User: A cysteine sits among the leucines, valines and phenylalanines of this target's binding site, with arginines and aspartates around them. What is the target, and what does the starting binder do there?
Target sequence: MIDSGCYPDLFVCDVYVKTSLLCLYANCGYLGHAHKVFDEIPEKNVVSWTAIISGYIGVGQYREAIDMFRMLVEMGLRPDGFTIVRVLFACTQLGD
Starting binder: SEEEEEEEEEEELIELAIEVIELAIDYLKKYGGEYSPELKKVIKKFYEAFESYSSSSRKEIRKKAKKGLKLLEELEEELEN

This is the structural model for those sequences.
């Protein structure tokens, strides 16, 4: 009866829903809520890291974005090119 | 002292920038990338910052600034190929 990508696995549905909510909050600039949702995602991926990093950059919280990027690298995850460019931008803003 | 704390923060920011540029170079070597207008502006800002730090009174900052400038040349070479 349920015909969505969420039904086959409750874990996958939870990750998908929380990642979507994270993106919504981050795009709207509600970084406190975005970060709380991010912390609740049980298996973070490039999409979730990109969303929270971009969210912090979007509101001018460059130190926080770089801190999140540092954690991403420490976890052994591979940032994509878009994330790298955005973090480079954040570094230039802190230097100013 | 407070002076030493401020200088350590400056060194940490330069080191962080170097680390991110090194990651960018490694990415471009593996996957290639576009030399977008946004990236050109960022690279120009890095050149300005590292050139400014090359004149710092502190030897460690000058050394890191020179490393940063060399890395930026390498980054641009990867983007032009």

Expert: The target is a pentatricopeptide repeat-containing protein from Fagus sylvatica, the European beech, and the sequence may be only one domain of it. Structures and outcomes alike are computed here; nothing about binding has been measured. The cysteine is the target's Cys91. The binder, a minibinder, lays two helices over the site. From helix 1, Val20 and Leu23 meet the target's Phe69, Leu16 covers Ile66 and Arg70, and Tyr27 and Tyr31 reach the loop around Arg78 and Asp80. From helix 2, Val42 and Phe46 cover Leu88, and Lys45 pairs with Asp96. This design is the first baseline.

User: Tell me whether changing Glu2 to Pro, Val42 to Ile and Phe46 to Leu improves the binder's affinity for the target.

Expert: Yes, predicted affinity improves, and all three changes carry forward. Pro2, near the start of helix 1, touches nothing on the target, and neither did Glu2. In helix 2, Ile42 keeps Val42's contacts with Leu88 and Phe89, while Leu46 keeps only Thr92 of the Leu88, Cys91 and Thr92 that Phe46 covered. Elsewhere, the binder's Glu12 gains a salt bridge with Arg63, and Ala17 now touches Cys91. Those gains may outweigh what Phe46 gave up, but the round can't say which change matters.

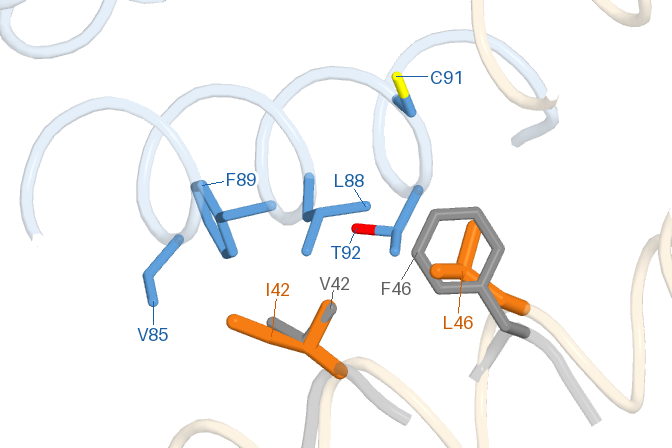
Val42 to Ile and Phe46 to Leu, with old side chains gray, new ones orange, and the target's Val85, Leu88, Phe89, Cys91 and Thr92 blue. Dashes in these pictures mark polar contacts in a single prediction; the discussion ignores those that don't recur across predictions.

User: Does Leu23 to Tyr, in helix 1, reduce the binder's affinity for the target?

Expert: No, it is predicted to increase it, and Tyr23 joins the baseline. Leu23 covered the target's Phe69 and Val73. Tyr23 keeps both and extends to Pro79 and Ile84. This is the only change, so the gain belongs to it. The likely reason is size: a larger, aromatic side chain covers more of a mostly nonpolar patch.

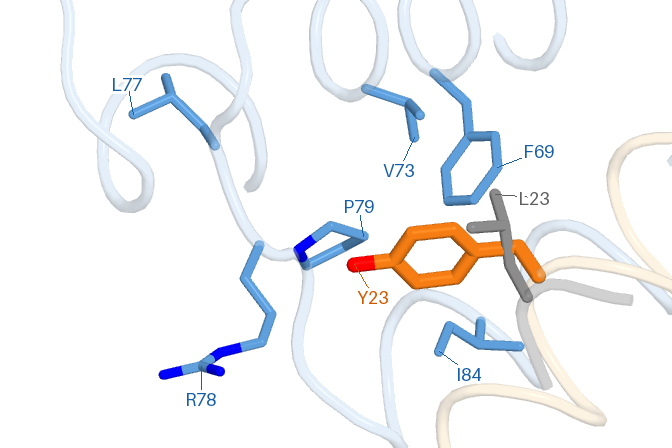
Leu23 to Tyr, near the target's Phe69, Val73, Leu77, Arg78, Pro79 and Ile84.

User: What happens to binding if we go with Glu19 to Arg, Leu39 to Phe and Tyr53 to Leu?

Expert: It is predicted to get much weaker, so the baseline stays put. In the baseline, Glu19 in helix 1 forms a salt bridge with the target's Arg70. In helix 2, Leu39 lies at the margin of Val85 and Leu88, and Tyr53 just reaches Gly95. With the changes, the model no longer settles on a way to bind, so there are no new contacts to read. One likely contributor is Arg19, which would set a positive charge against Arg70 in place of an attraction. The other two changes can't be cleared.

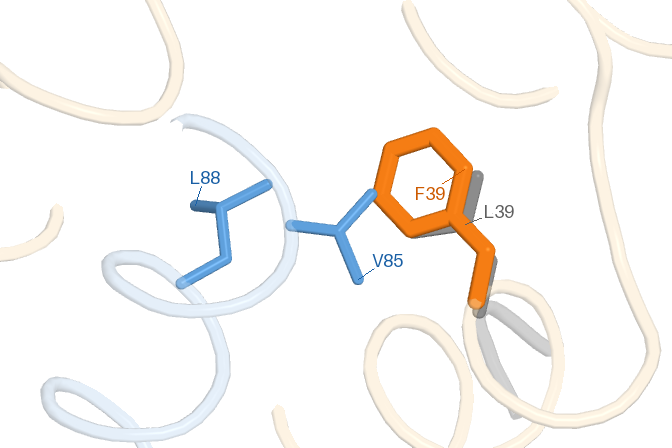
Leu39 to Phe, near the target's Val85 and Leu88.

User: Does the combination of Glu12 to Arg, Tyr23 to Asn and Lys45 to Pro leave binding intact?

Expert: No, it is predicted to impair binding badly, and the baseline is unchanged. Glu12 pairs with the target's Arg63, Tyr23 covers Phe69, Val73, Pro79 and Ile84, and Lys45 in helix 2 lies against Thr92. Again no dependable bound arrangement emerges. Proline fits poorly inside a helix, so Pro45 may disturb helix 2, but all three changes touch working positions and the blame can't be divided.

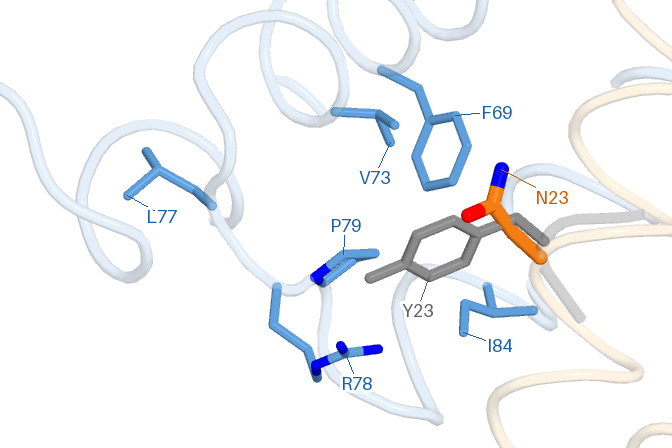
Tyr23 to Asn, near the target's Phe69, Val73, Leu77, Arg78, Pro79 and Ile84.

User: Suppose the baseline acquires Glu8 to Ala, early in helix 1. Which direction would binding move?

Expert: Probably nowhere; predicted affinity stays about the same, and the baseline keeps Glu8. Neither Glu8 nor Ala8 has a lasting contact with the target, which fits the flat result. As the only change, it suggests this position tolerates losing its charge.

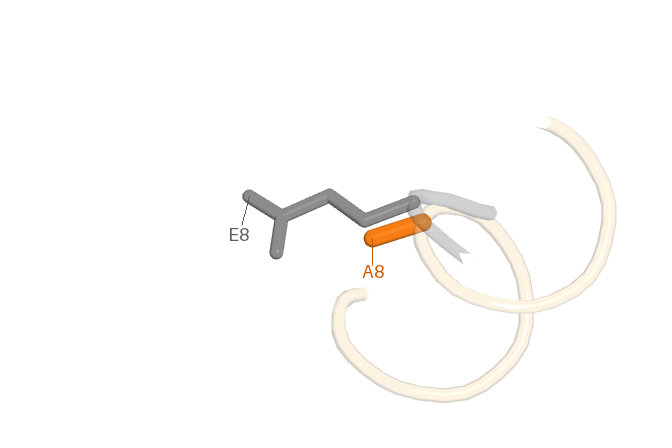
Glu8 to Ala, with no target residue close enough to be drawn.

User: I'd like to know whether Glu19 to Lys, Tyr23 to Lys and Tyr53 to Lys together improve affinity.

Expert: No, predicted affinity drops sharply, and none of the three is kept. Glu19's salt bridge with Arg70 and Tyr23's broad nonpolar contact are both at stake, while Tyr53 has only a marginal touch on Gly95. The model finds no settled pose for the new side chains. Lys19 would probably repel Arg70, just as Arg19 would, though Lys23 also puts a charge where an aromatic ring lay.

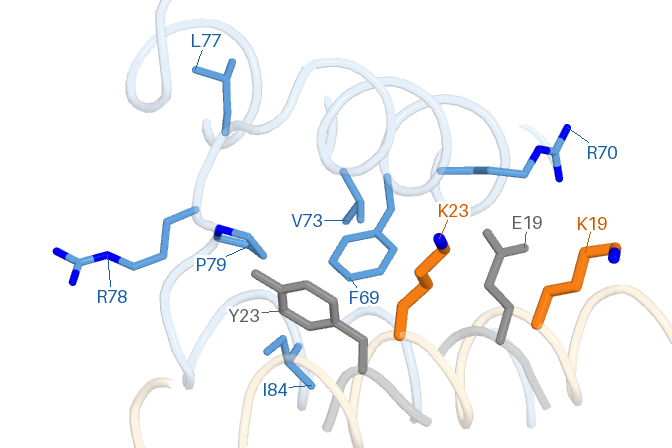
Glu19 to Lys and Tyr23 to Lys, near the target's Phe69, Arg70, Val73, Leu77, Arg78, Pro79 and Ile84.

User: Do Leu16 to Phe, Tyr31 to Gln and Lys45 to Ser reduce the binder's affinity?

Expert: Yes, by a large margin in the prediction, so the baseline holds. In helix 1, Leu16 covers the target's Arg63, Ile66 and Arg70. Phe16 gives up Arg63 but adds Phe69, Val87 and Cys91. Tyr31, which contacts and hydrogen-bonds to Arg78, becomes a Gln that reaches nothing, and Ser45 still touches Thr92. Nearby, Val20 loses Cys91 and the binder's Lys30 comes close to Arg78, a clash of like charges. Losing Tyr31's hold on Arg78 may cost more than Phe16 gains, but the round doesn't separate them.

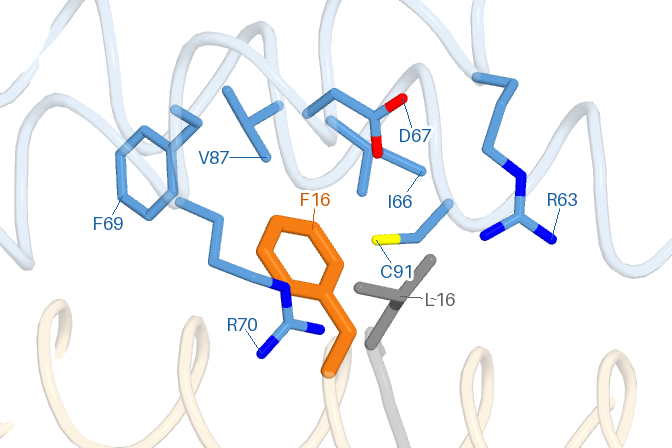
Leu16 to Phe, near the target's Arg63, Ile66, Asp67, Phe69, Arg70, Val87 and Cys91.

User: What happens if Tyr53, toward the end of helix 2, becomes Glu?

Expert: Nothing much; predicted binding is roughly unchanged, and Tyr53 stays in the baseline. Tyr53 made only a marginal contact with the target's Gly95, and Glu53 makes none that lasts. There was little to lose, which probably explains the result. With no other change in the round, position 53 looks permissive, at least for Glu.

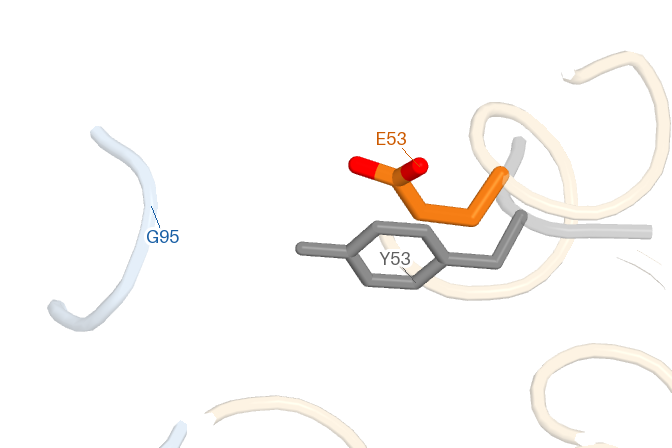
Tyr53 to Glu, near the target's Gly95.

User: Would Leu16 to Met, Glu19 to Ile and Ile42 to Leu leave binding intact?

Expert: No, binding is predicted to suffer badly, and the baseline stands. Met16 keeps the target's Arg63 and Ile66 but loses Arg70. Ile19 loses the salt bridge with Arg70. In helix 2, Leu42 holds Phe89 but lets go of Leu88. The binder's Glu9 does gain a salt bridge with Arg63, evidently not enough to compensate. An uncharged, nonpolar Ile can't pair with Arg70, a plausible part of the loss, though the other two changes also give up contacts.

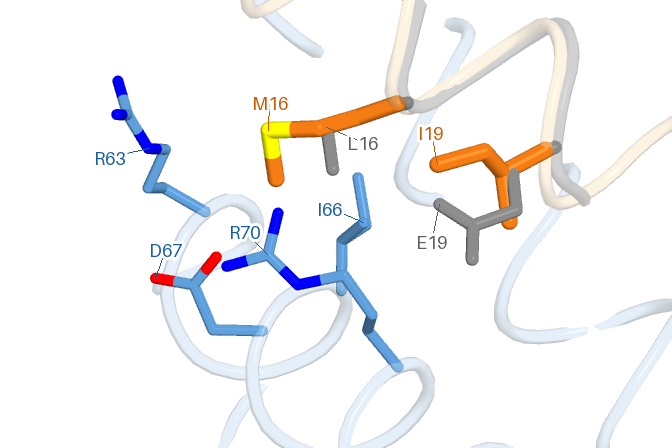
Leu16 to Met and Glu19 to Ile, near the target's Arg63, Ile66, Asp67 and Arg70.

User: If the baseline takes on Leu16 to Lys, Ala17 to Ile and Tyr27 to Phe, all in helix 1, which way would binding move?

Expert: Upward, by prediction, and all three become part of the baseline. Lys16 gives up Leu16's contacts with the target's Arg63 and Ile66, but forms a salt bridge with Asp67 while staying against Arg70, whose like charge is a drawback. Ile17 keeps Ala17's contact with Cys91. Phe27 loses Tyr27's hydrogen bond to the backbone of Gly81, yet still covers Asp80, Gly81 and Ile84 and adds Arg78. Glu12's salt bridge with Arg63 disappears. The new pairing with Asp67 may help, but the gain belongs to the set.

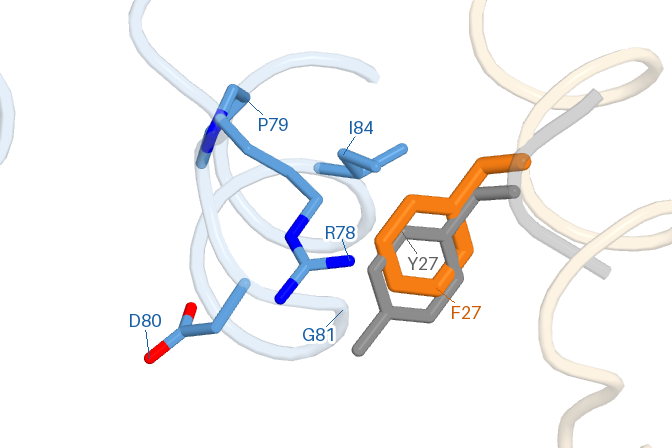
Tyr27 to Phe, near the target's Arg78, Pro79, Asp80, Gly81 and Ile84.

User: Tell me whether Glu10 to Ala, Tyr23 to Phe and Glu38 to Leu improve affinity over that new baseline.

Expert: No, predicted affinity falls far below it, and the changes are dropped. Yet the contacts look healthy: position 10 in helix 1 touches nothing before or after, Phe23 keeps all four of Tyr23's partners (Phe69, Val73, Pro79 and Ile84), and Leu38 in helix 2 gains Val85. The contacts simply don't explain this result. Phe23 does lack Tyr23's hydroxyl, but nothing here shows that to be the cause.

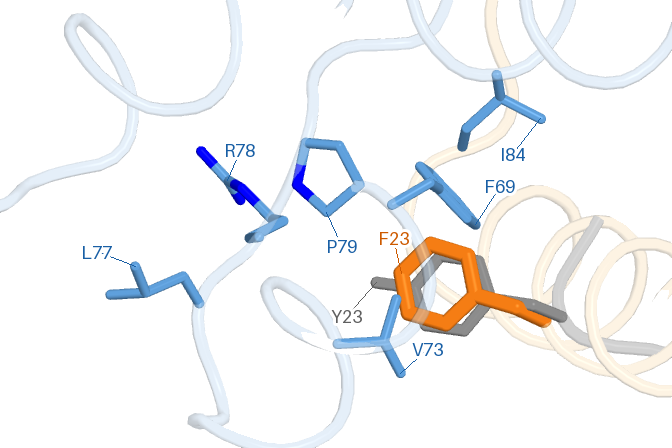
Tyr23 to Phe, near the target's Phe69, Val73, Leu77, Arg78, Pro79 and Ile84.

User: Do Lys16 to Arg, Tyr23 to Phe and Leu39 to Ile reduce affinity?

Expert: Yes, predicted affinity decreases greatly, and the baseline remains as it was. Arg16 loses Lys16's salt bridge with the target's Asp67 and its contact with Arg70, and ends up near the like charge of Arg63. Phe23 keeps Phe69 and Val73 but not Pro79 or Ile84. Ile39, in helix 2, makes a firmer contact with Val85 than Leu39 did. A positive charge left without its acidic partner is a likely cost, alongside Phe23's smaller reach.

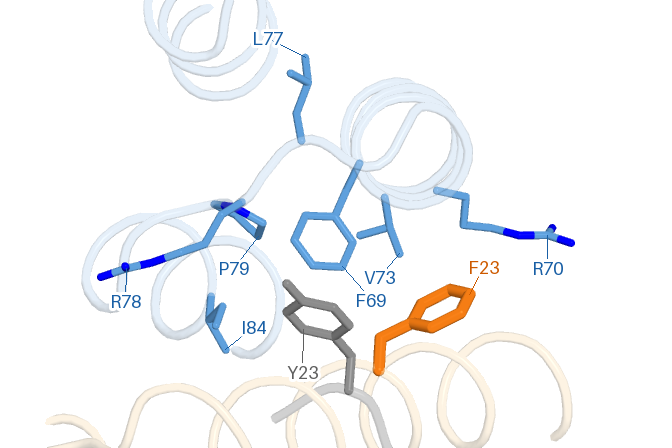
Tyr23 to Phe, near the target's Phe69, Arg70, Val73, Leu77, Arg78, Pro79 and Ile84.

User: What happens with Leu13 to Val, Glu38 to Pro and Ile42 to Phe?

Expert: Binding is predicted to get weaker, a plain loss rather than a collapse, so the baseline is kept. In helix 1, Val13 retains the target's Leu94 but loses Arg63. In helix 2, Pro38 touches nothing, as Glu38 did, while Phe42 trades Leu88 for Val85 and Thr92 and keeps Phe89. Val13's shorter side chain probably explains its lost contact, but Pro38 could also strain the helix, so the cause stays open.

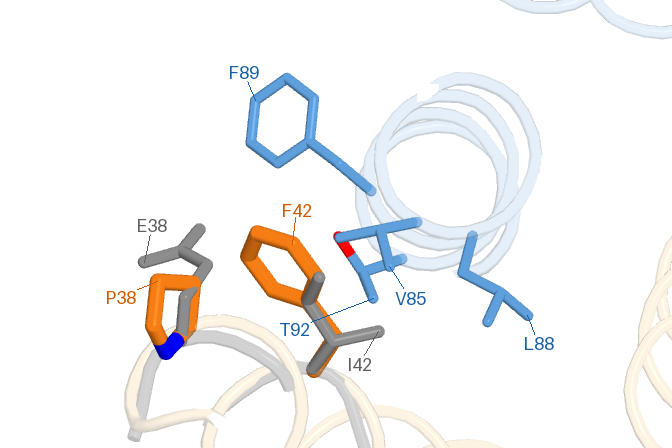
Glu38 to Pro and Ile42 to Phe, near the target's Val85, Leu88, Phe89 and Thr92.

User: Do Lys16 to Glu, Val20 to Leu and Phe27 to Leu leave binding intact?

Expert: No, they are predicted to impair it severely, and the baseline doesn't move. Lys16 pairs with the target's Asp67, Val20 touches Phe69, Val87, Leu88 and Cys91, and Phe27 covers Arg78, Asp80, Gly81 and Ile84. With all three altered, the model can't place the binder reliably. Glu16 would turn an attraction to Asp67 into a repulsion, a possible factor, but Val20 and Phe27 were well used too.

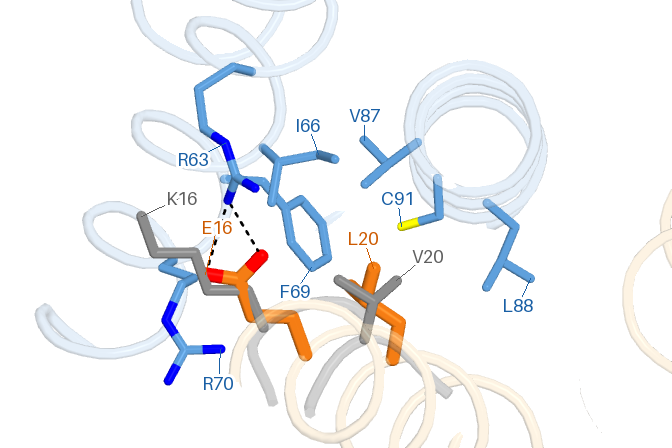
Lys16 to Glu and Val20 to Leu, near the target's Arg63, Ile66, Phe69, Arg70, Val87, Leu88 and Cys91.

User: Suppose the baseline acquires Ala49 to Ile, in helix 2. Which direction would binding move?

Expert: Upward, according to the prediction, and Ile49 is carried forward. Ala49 had no lasting contact, whereas Ile49 covers the target's Thr92 and Gly95. The binder's Lys45 also regains its contact and salt bridge with Asp96. The credit goes to this one change, probably because a larger nonpolar side chain fills space that alanine left uncovered.

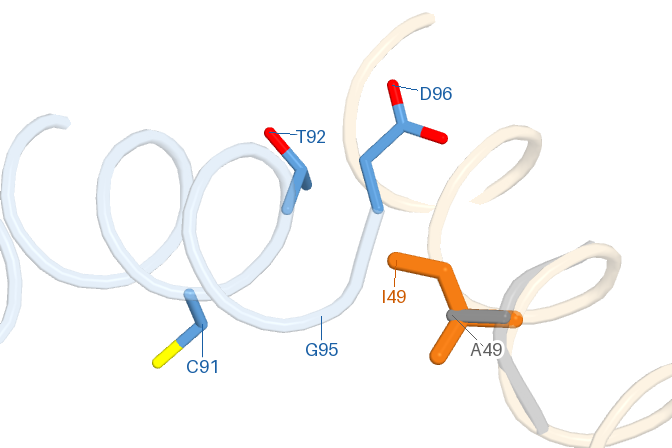
Ala49 to Ile, near the target's Cys91, Thr92, Gly95 and Asp96.

User: Would Glu8 to Ala, Glu19 to Ser and Asp26 to Asn, all in helix 1, improve affinity?

Expert: No, predicted affinity is steady, and the baseline keeps its original residues. Positions 8 and 26 have no lasting contact with the target before or after. Ser19 replaces Glu19's salt bridge to Arg70 with a hydrogen bond. That remaining polar link may be why the loss of charge costs so little here.

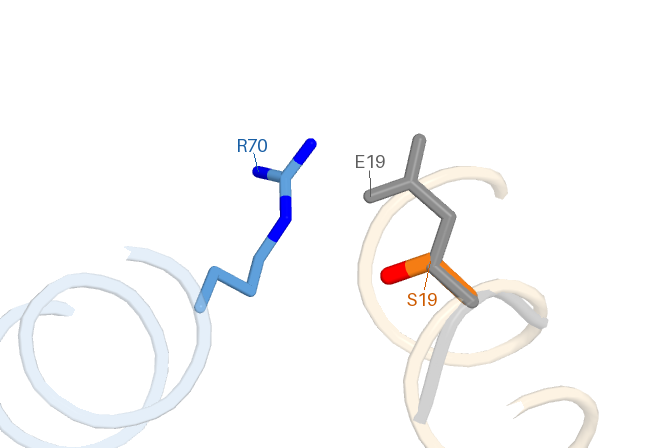
Glu19 to Ser, near the target's Arg70.

User: And do Leu13 to His, Ile17 to Val and Leu46 to Arg reduce affinity?

Expert: Yes, predicted affinity drops heavily, and the baseline stands. Leu13 touches the target's Leu94, Ile17 touches Cys91, and Leu46 in helix 2 covers Cys91 and Thr92. The changed design gives no trustworthy bound arrangement. Arg46 would put a large charged side chain where a nonpolar one sat, a likely problem, though the three effects can't be separated.

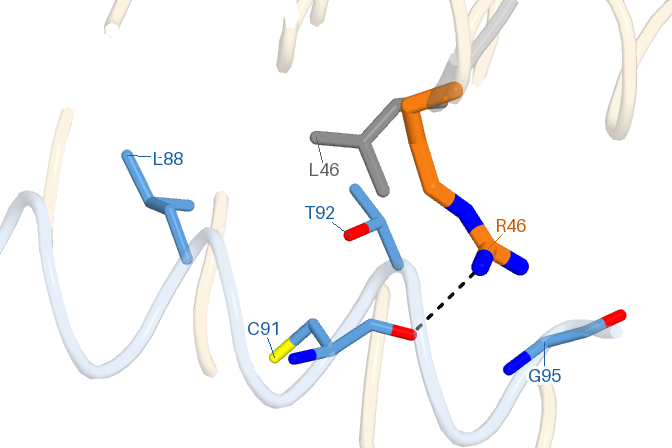
Leu46 to Arg, near the target's Leu88, Cys91, Thr92 and Gly95.

User: So which design comes out best?

Expert: The baseline that took on Ile49, predicted to bind far better than the start. It combines Pro2, Lys16, Ile17, Tyr23, Phe27, Ile42, Leu46 and Ile49.
Best design: SPEEEEEEEEEELIEKIIEVIEYAIDFLKKYGGEYSPELKKIIKKLYEIFESYSSSSRKEIRKKAKKGLKLLEELEEELEN

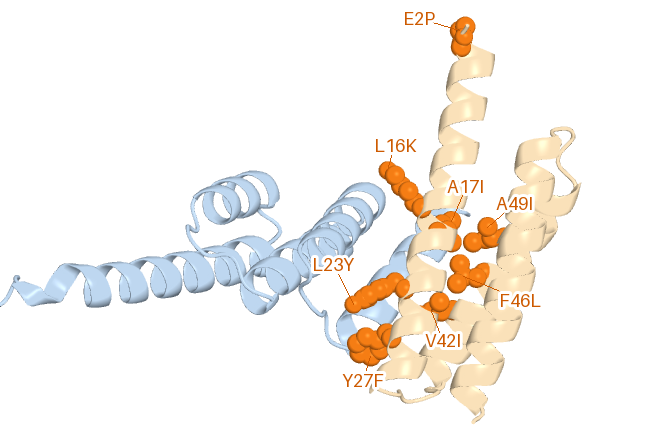
The whole final complex, target pale blue and binder pale orange, with the side chains that differ from the start as orange spheres.

User: What does this target want from a binder, then?

Expert: The predictions favor a nonpolar core with charges placed at its edges. In helix 1, position 23 wants a broad aromatic. Tyr beats Leu there on its own evidence, while Phe, Asn and Lys appear only in losing sets. Leu13, Ile17, Val20 and Phe27 supply further nonpolar cover, and Tyr31 reaches the target's Arg78. In helix 2, Ile42, Leu46 and Ile49 cover the stretch from Leu88 to Gly95, and only Ile49 has its benefit isolated.

For charge, Lys16 suits Asp67 and Lys45 suits Asp96. Position 19 should offer Arg70 a partner: Glu does, and Ser holds up, while Arg, Lys and Ile all fall in sets that lose badly. Positions 8 and 53 look forgiving, for Ala and Glu respectively.

What to avoid, with the doubt that grouped changes leave: positive charge facing the target's Arg63 or Arg70 without an acidic partner, charged side chains in the nonpolar core, and proline within helix 2. And don't judge by contacts alone, since Phe23 once kept every contact of Tyr23 in a design predicted to be far worse.